# Exploring a minibinder for a RelE/ParE family toxin

The target was a RelE/ParE family toxin from a type II toxin-antitoxin system of Verrucomicrobiaceae.

Target sequence: MAFRFELIHHPKASIDYLDAKAYFNEIDPDLAKLFEDDFRTALRGLASGRSSTHLYTSGSTLRWVKLRRFSHKVYFDSVDDGQRLILAVVSGKRHPRTILQMLRRRHRSP

Starting minibinder, 94 residues: MSLEEAKEEMENMSEEEKEKVKEEVIEEMKEKGLSDEDIQKVFKLYAKFAKGEDEDMDLADVYREVKKMVPDRRLRLLFLLILLKDPDFFLRNQ

Folding the sequences together gives this model.
Amino acid sequence: MAFRFELIHHPKASIDYLDAKAYFNEIDPDLAKLFEDDFRTALRGLASGRSSTHLYTSGSTLRWVKLRRFSHKVYFDSVDDGQRLILAVVSGKRHPRTILQMLRRRHRSP
Amino acid sequence: MSLEEAKEEMENMSEEEKEKVKEEVIEEMKEKGLSDEDIQKVFKLYAKFAKGEDEDMDLADVYREVKKMVPDRRLRLLFLLILLKDPDFFLRNQ
């Protein structure tokens, strides 16, 4: 597969992913595997440029994609020509204000 | 049974074999006390999830509830895998 975008990971986004995977692993290792598969599929879509992406909110440059089988959204920004910065991996059950504050902090400190 | 074994089994299933799984899943749900109406509500709810029509529900939510209703691990995994591939399968001819 040809990649249109280089994916850059904010360190805390990498921690988000590992925390989510560990949470699902405690429920059942098969859920952790399915989560990992969906996450990798989402990242491949972001790298290829083929995924439909959604604007986080009007006036923002931030966008997201949702995992197929989980409520988690992968938030990202286009930061340089050909680069997408993965800022967060967040459960859809998280309060919108918490997500907003998280994204603002991480966006200031990429 | 591992998830990979279940995926392989599901991918090789005929429609008749999937109907057998459906019958067995229903029987386990009935043994857990669900009425026919309850079972239809469950199938409708999870079809909505599998179609992506409930953004706040995820597979972990479904898995926990299905585990209570379908304790046999093989049937539980096959139910979930068939549901995700064909969300309306369990609603047809009910």

All structures and changes in binding described here were computed, not measured in the lab.

The target site combined a helical stretch, where acidic Asp28 and Asp30 lay near hydrophobic Phe24, Leu31 and Leu34, with loops carrying Arg69, Phe70, Ser71 and Lys93. The binder met it mainly through helix 4 and the preceding loop, helped by helices 1 and 5. Each mutant was made from, and compared with, the best binder so far, called the parent.

## Tyr63→Phe and Arg73→Tyr

Tyr63 in helix 4 hydrogen-bonded to target Asp28 and touched Leu31, while Arg73 in helix 5 formed salt bridges with target Asp28 and Asp30. Predicted affinity diminished versus the parent. No reliable complex emerged, perhaps because the acidic patch lost a hydrogen-bond donor and a positive charge together.

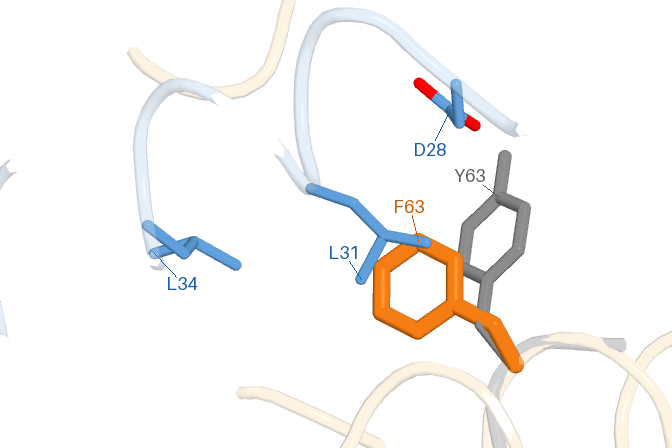
Tyr63→Phe near target Asp28, Leu31 and Leu34, with the old side chain gray, the new one orange and target residues blue. Only one of the repeated predictions is pictured each time, with dashes for its possible hydrogen bonds; the description keeps to bonds found in a majority of the models.

## Leu59→Met and Arg73→Lys

Leu59 in helix 4 nestled among target Leu31, Leu34, Arg69 and Phe70; Arg73 paired with the target's aspartates. In sum, this was a predicted setback. The binding position became uncertain, suggesting that shape mattered at one or both positions, since hydrophobicity and charge were preserved.

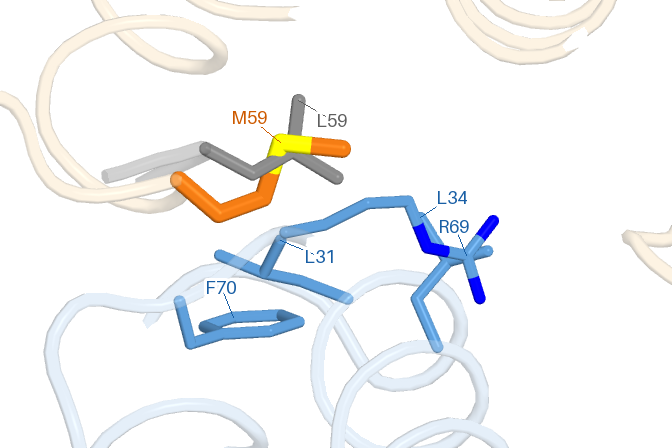
Leu59→Met beside target Leu31, Leu34, Arg69 and Phe70.

## Tyr63→Phe and Lys85→Ser

Tyr63 offered its hydroxyl to target Asp28, whereas Lys85 in helix 5 had no lasting target contact. Grafting these substitutions onto the parent improved its modelled grip, and this mutant became the parent.

Phe63 still rested against target Asp28 and Leu31, so the hydrogen bond appeared dispensable. Binder Asp56 gained a backbone hydrogen bond to target Lys93, and binder Leu80 reached target Leu34, although binder Lys7 lost its salt bridge to target Asp37. Neither substitution could be credited alone.

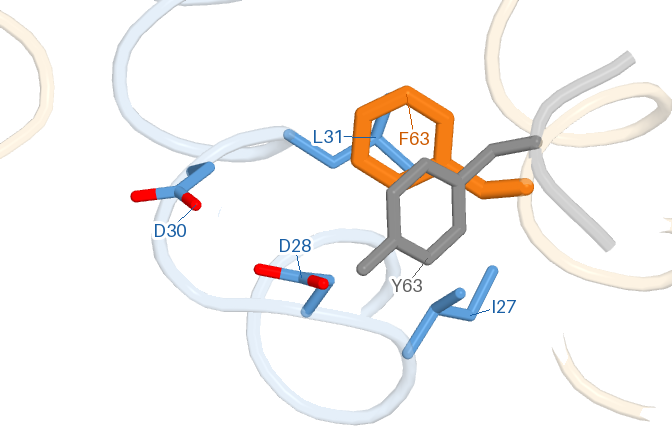
Tyr63→Phe beside target Ile27, Asp28, Asp30 and Leu31.

## Asp58→Glu and Phe63→Leu

Loop residue Asp58 lay against target Phe70, and Phe63 against target Asp28 and Leu31. Incorporating the pair sharply reduced predicted affinity. The binder could not be placed reliably; the longer acid or the missing ring may have spoiled the fit.

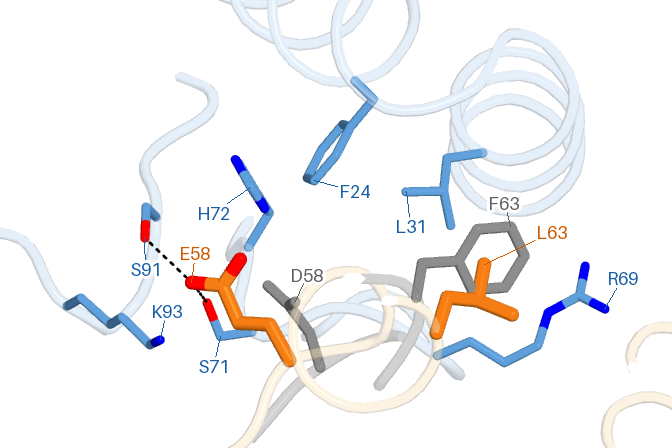
Asp58→Glu and Phe63→Leu with target residues including Phe24, Leu31, Ser71 and Lys93.

## Arg73→Lys and Leu80→Val

In helix 5, Arg73 bridged target Asp28 and Asp30, and Leu80 touched target Leu34. Modelled binding moved steeply downward, leaving no trustworthy arrangement. Lysine may have spanned two carboxylates less well than arginine's broad guanidinium group, and valine is a poorer helix former than leucine.

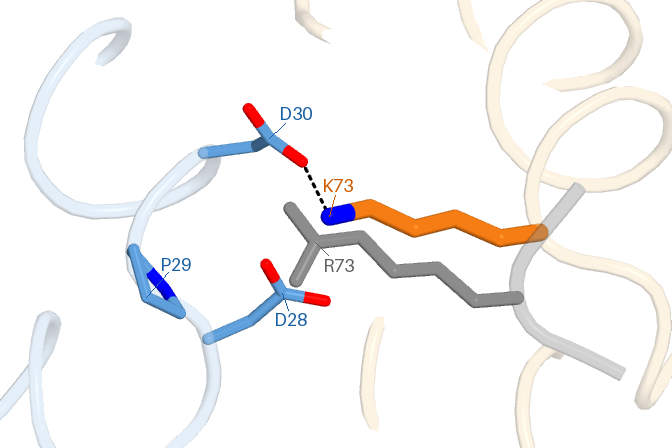
Arg73→Lys beside target Asp28, Pro29 and Asp30.

## Leu3→Lys and Leu59→Ala

Leu3 in helix 1 contacted target Asp30 and Leu34, while Leu59 sat against target Leu31 and Phe70. Expected affinity fell far below the parent's. The new contacts were unresolved, but alanine plausibly left a hydrophobic gap.

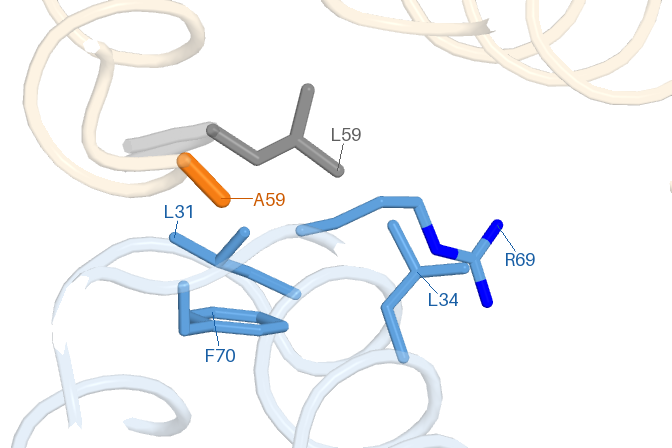
Leu59→Ala beside target Leu31, Leu34, Arg69 and Phe70.

## Arg64→Asp and Arg76→Ile

Arg64 in helix 4 hydrogen-bonded to target Tyr23; Arg76 in helix 5 had no consistent partner on the target. The prediction amounted to a setback. Neither new residue engaged the target steadily, and binder Asp56 lost its bond to target Lys93. Removing positive charges near an acidic surface probably hurt.

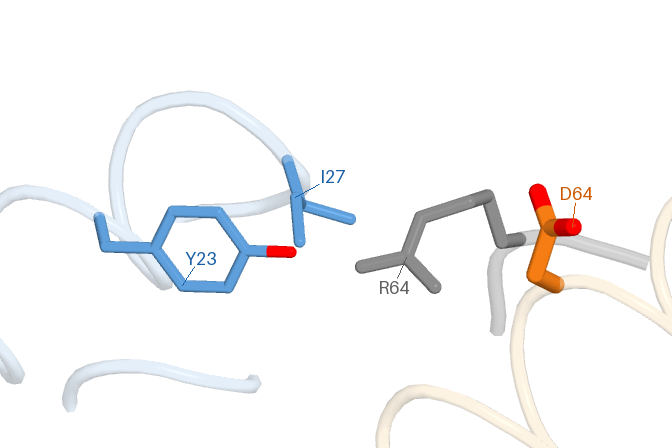
Arg64→Asp beside target Tyr23 and Ile27.

## Glu55→His and Arg73→Val

Loop residue Glu55 grazed target Lys66 and Ser71, while Arg73 held the target's aspartate pair. These substitutions loosened the computed grip. The docking was uncertain, though valine's inability to form salt bridges offered a likely explanation.

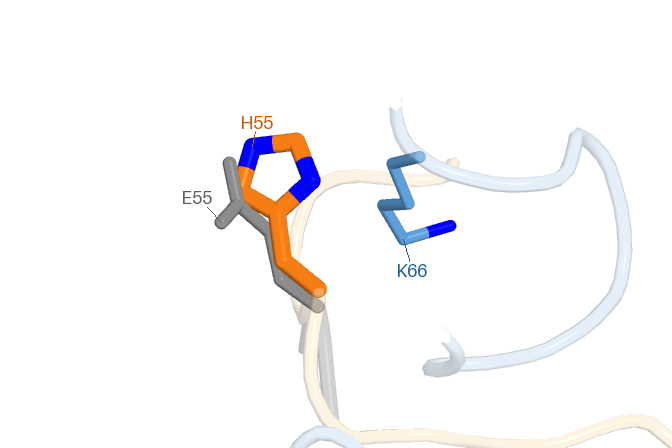
Glu55→His beside target Lys66.

## Leu3→Lys and Phe63→Ile

Leu3 leaned on target Asp30 and Leu34, and Phe63 covered target Asp28 and Leu31. Introducing both substitutions greatly reduced predicted affinity, and no convincing complex formed. Branched isoleucine may have been a poor stand-in for a flat ring, or Lys3 a poor neighbor for target Leu34.

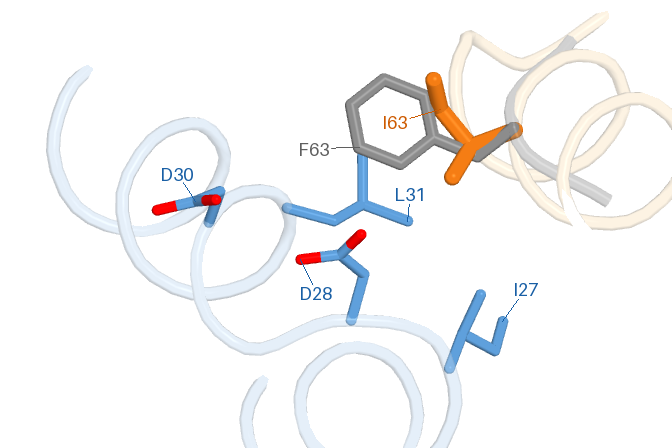
Phe63→Ile beside target Ile27, Asp28, Asp30 and Leu31.

## Arg73→Tyr and Arg76→Ala

Arg73 paired with target Asp28 and Asp30, while Arg76, a turn away, made no persistent contact. Per the model, binding dropped a long way. The interface could not be defined, possibly because helix 5 no longer complemented the target's negative charge.

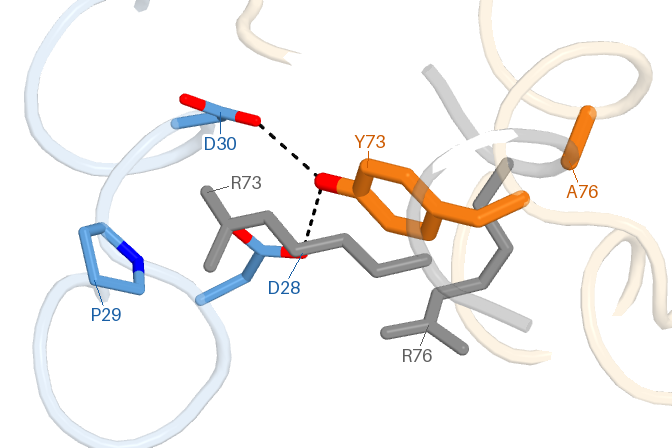
Arg73→Tyr and Arg76→Ala beside target Asp28, Pro29 and Asp30.

## Met57→Glu and Ala60→Met

Met57 in the loop brushed target Lys93, and Ala60 in helix 4 abutted target Phe24. Computed affinity was much diminished. Without a dependable structure the cause stayed open, but methionine may have been too bulky for alanine's space.

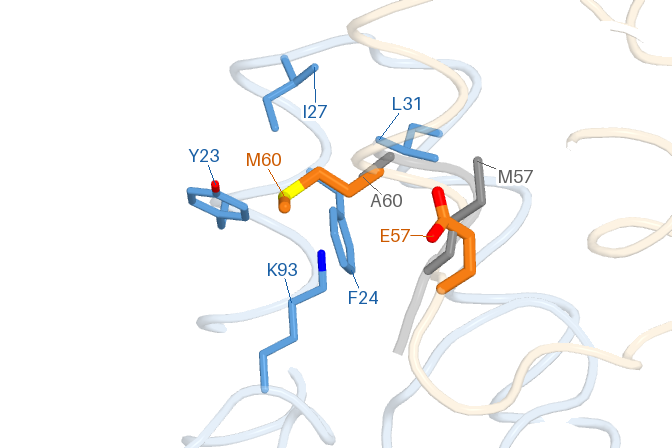
Ala60→Met and Met57→Glu with target Tyr23, Phe24, Ile27, Leu31 and Lys93.

## Phe49→Ile and Arg73→Tyr

Phe49 in helix 3 rested on target Arg69, and Arg73 engaged the target's acidic patch. The result was a large predicted setback, with no clear binding mode. Lost salt bridges were again a suspect, alongside the loss of an aromatic face suited to arginine.

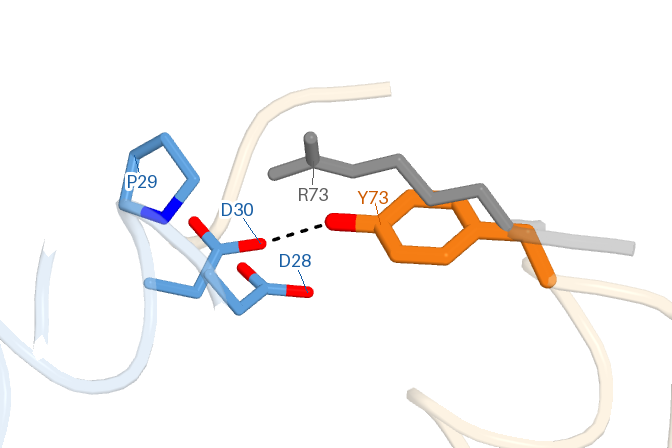
Arg73→Tyr beside target Asp28, Pro29 and Asp30.

## Glu4→Asp and Asp61→Leu

Glu4 in helix 1 sat near the like-charged target Asp37, while Asp61 in helix 4 formed a salt bridge with target Lys93. The pair weakened the modelled grip and left the placement doubtful. It may have sacrificed an attraction while keeping a repulsion.

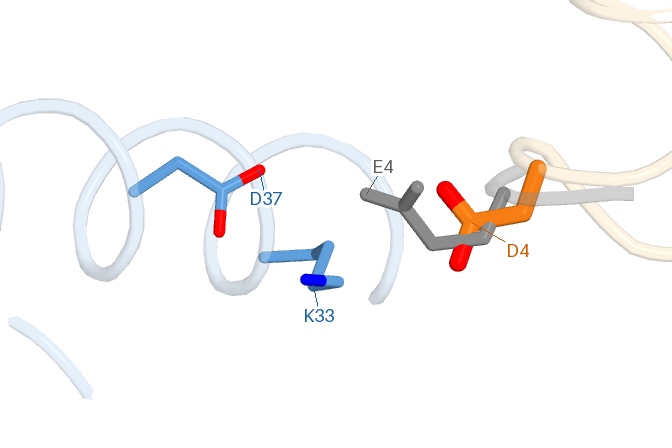
Glu4→Asp beside target Lys33 and Asp37.

## Asp56→Ala and Phe63→Ser

Loop residue Asp56 made a backbone hydrogen bond to target Lys93; Phe63 contacted target Asp28 and Leu31. Incorporating these substitutions cut expected affinity severely, and the contacts became unreadable. Since alanine can still form backbone bonds, losing the ring seemed the likelier cause.

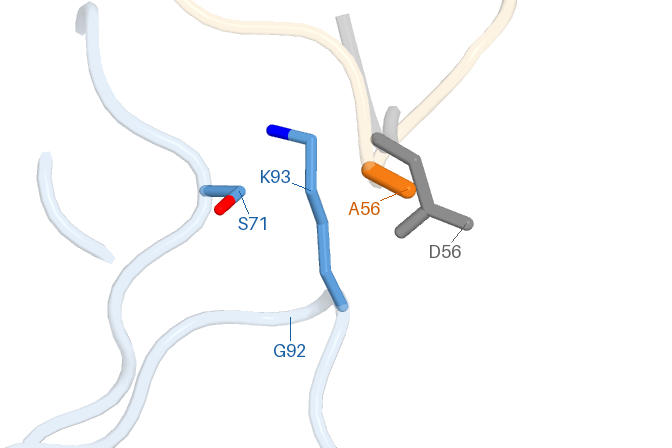
Asp56→Ala beside target Ser71, Gly92 and Lys93.

## Phe49→Tyr and Arg64→Trp

Phe49 touched target Arg69, and Arg64 bonded to target Tyr23. Predicted binding moved downward. Tyr49 hydrogen-bonded to the backbone of target Arg69, and binder Asp58 gained polar contacts with target Ser71 and Lys93, but Trp64 found no stable partner. Losing the flexible cation may have outweighed those gains.

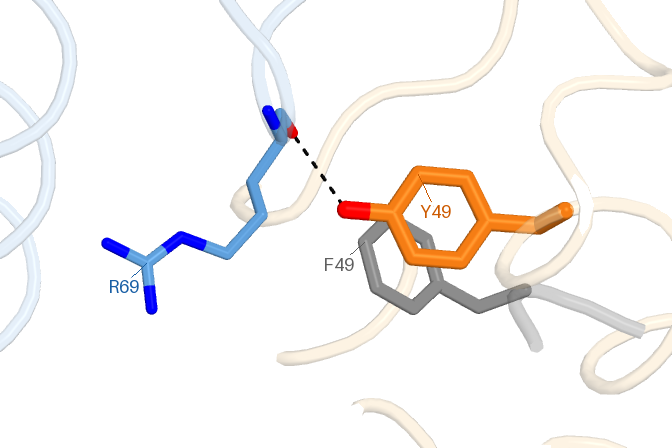
Phe49→Tyr beside target Arg69.

## Ala60→Gly and Leu80→His

Ala60 pressed against target Phe24, and Leu80 against target Leu34. Predicted affinity improved, making this mutant the parent.

Gly60 only skimmed target Phe24, Ile27, Leu31 and Phe70, and His80 made no sustained contact. Elsewhere, binder Lys7 regained its salt bridge with target Asp37, and binder Asp56 met target Gly92. A smaller residue at 60 might have let the helix settle differently, but the local contacts did not explain the gain.

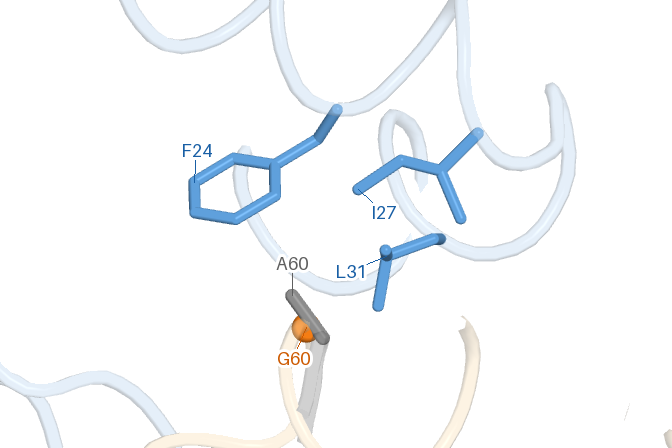
Ala60→Gly beside target Phe24, Ile27 and Leu31.

## Arg64→Lys and Leu77→Lys

Arg64 hydrogen-bonded to target Tyr23, while Leu77 in helix 5 lay against target Asp30. Adding both lysines tightened the modelled grip, and they were carried forward.

Lys64 kept the bond to target Tyr23 and also touched Ile27, while Lys77 formed a salt bridge with target Asp30. Giving that carboxylate a charged partner in place of a hydrocarbon probably helped, even as binder Lys7 lost its bridge, though the substitutions were not tested separately.

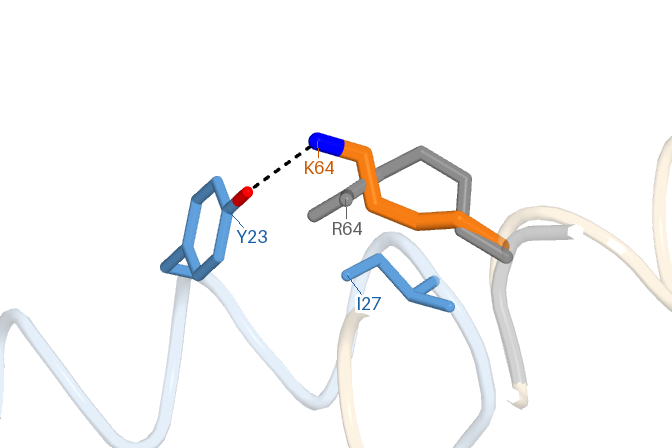
Arg64→Lys beside target Tyr23 and Ile27.

## Asp58→Ser and Arg76→Asn

In this parent, Asp58 touched target Phe70 and hydrogen-bonded to the backbone and side chain of Ser71, while Arg76 now paired with target Asp28. The outcome was a major predicted setback. Ser58 retained only target Phe70, Asn76 scarcely reached target Asp28, and binder Asp56 lost its bond to target Lys93. The shorter, neutral side chains apparently could not sustain these polar anchors.

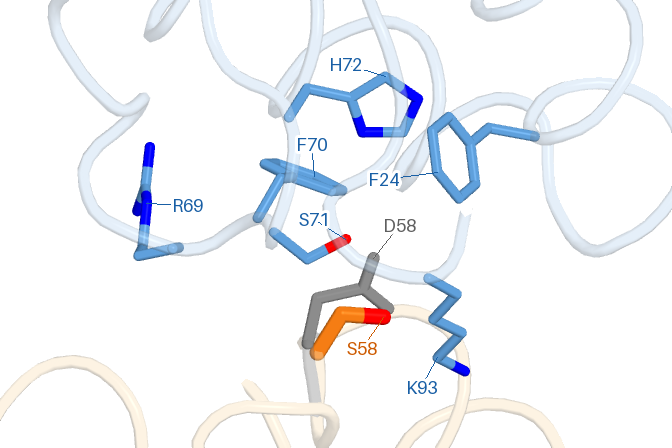
Asp58→Ser with target residues including Arg69, Phe70, Ser71 and Lys93.

## The final design

The best design carried Ala60→Gly, Tyr63→Phe, Arg64→Lys, Leu77→Lys, Leu80→His and Lys85→Ser, and was predicted to bind far better than the start, with a confidently modelled interface.

Final sequence: MSLEEAKEEMENMSEEEKEKVKEEVIEEMKEKGLSDEDIQKVFKLYAKFAKGEDEDMDLGDVFKEVKKMVPDRRLRKLFHLILLSDPDFFLRNQ

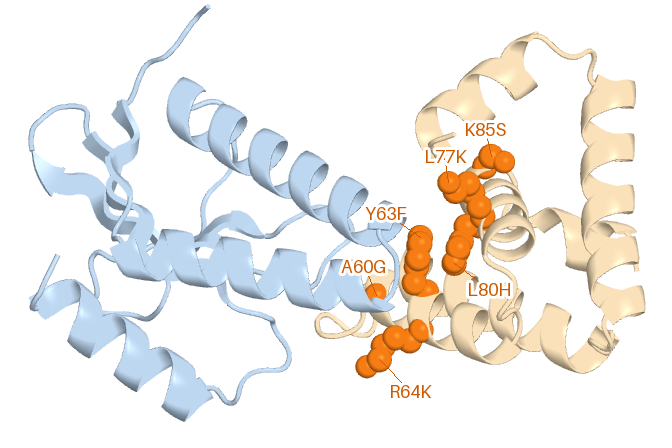
The final complex, with the target pale blue, the binder pale orange and side chains that differ from the start as orange spheres.

## What this target wants from a binder

Because substitutions came in pairs, preferences at single positions remain inferences. The predictions favor a closely fitted hydrophobic center on helix 4: leucine at 59 against target Leu31 and Phe70, a very small residue at 60 near target Phe24, and phenylalanine at 63 over target Leu31 and Leu34.

Around that center, they favor basic side chains facing the target's helical stretch. Binder Lys64 reached target Tyr23, and binder Arg76 and Lys77 paired with target Asp28 and Asp30, respectively. Binder Arg73 ended up against target Pro29 without its earlier salt bridges, though every mutant replacing it had fared worse. Toward the target's loops they favor acids, with binder Asp58 at target Ser71 and binder Asp61 at target Lys93.

The predictions argue against adding bulk at 60, removing the ring at 63, reshaping binder Leu59 or Asp58, and stripping positive charge from positions 64, 73 and 76.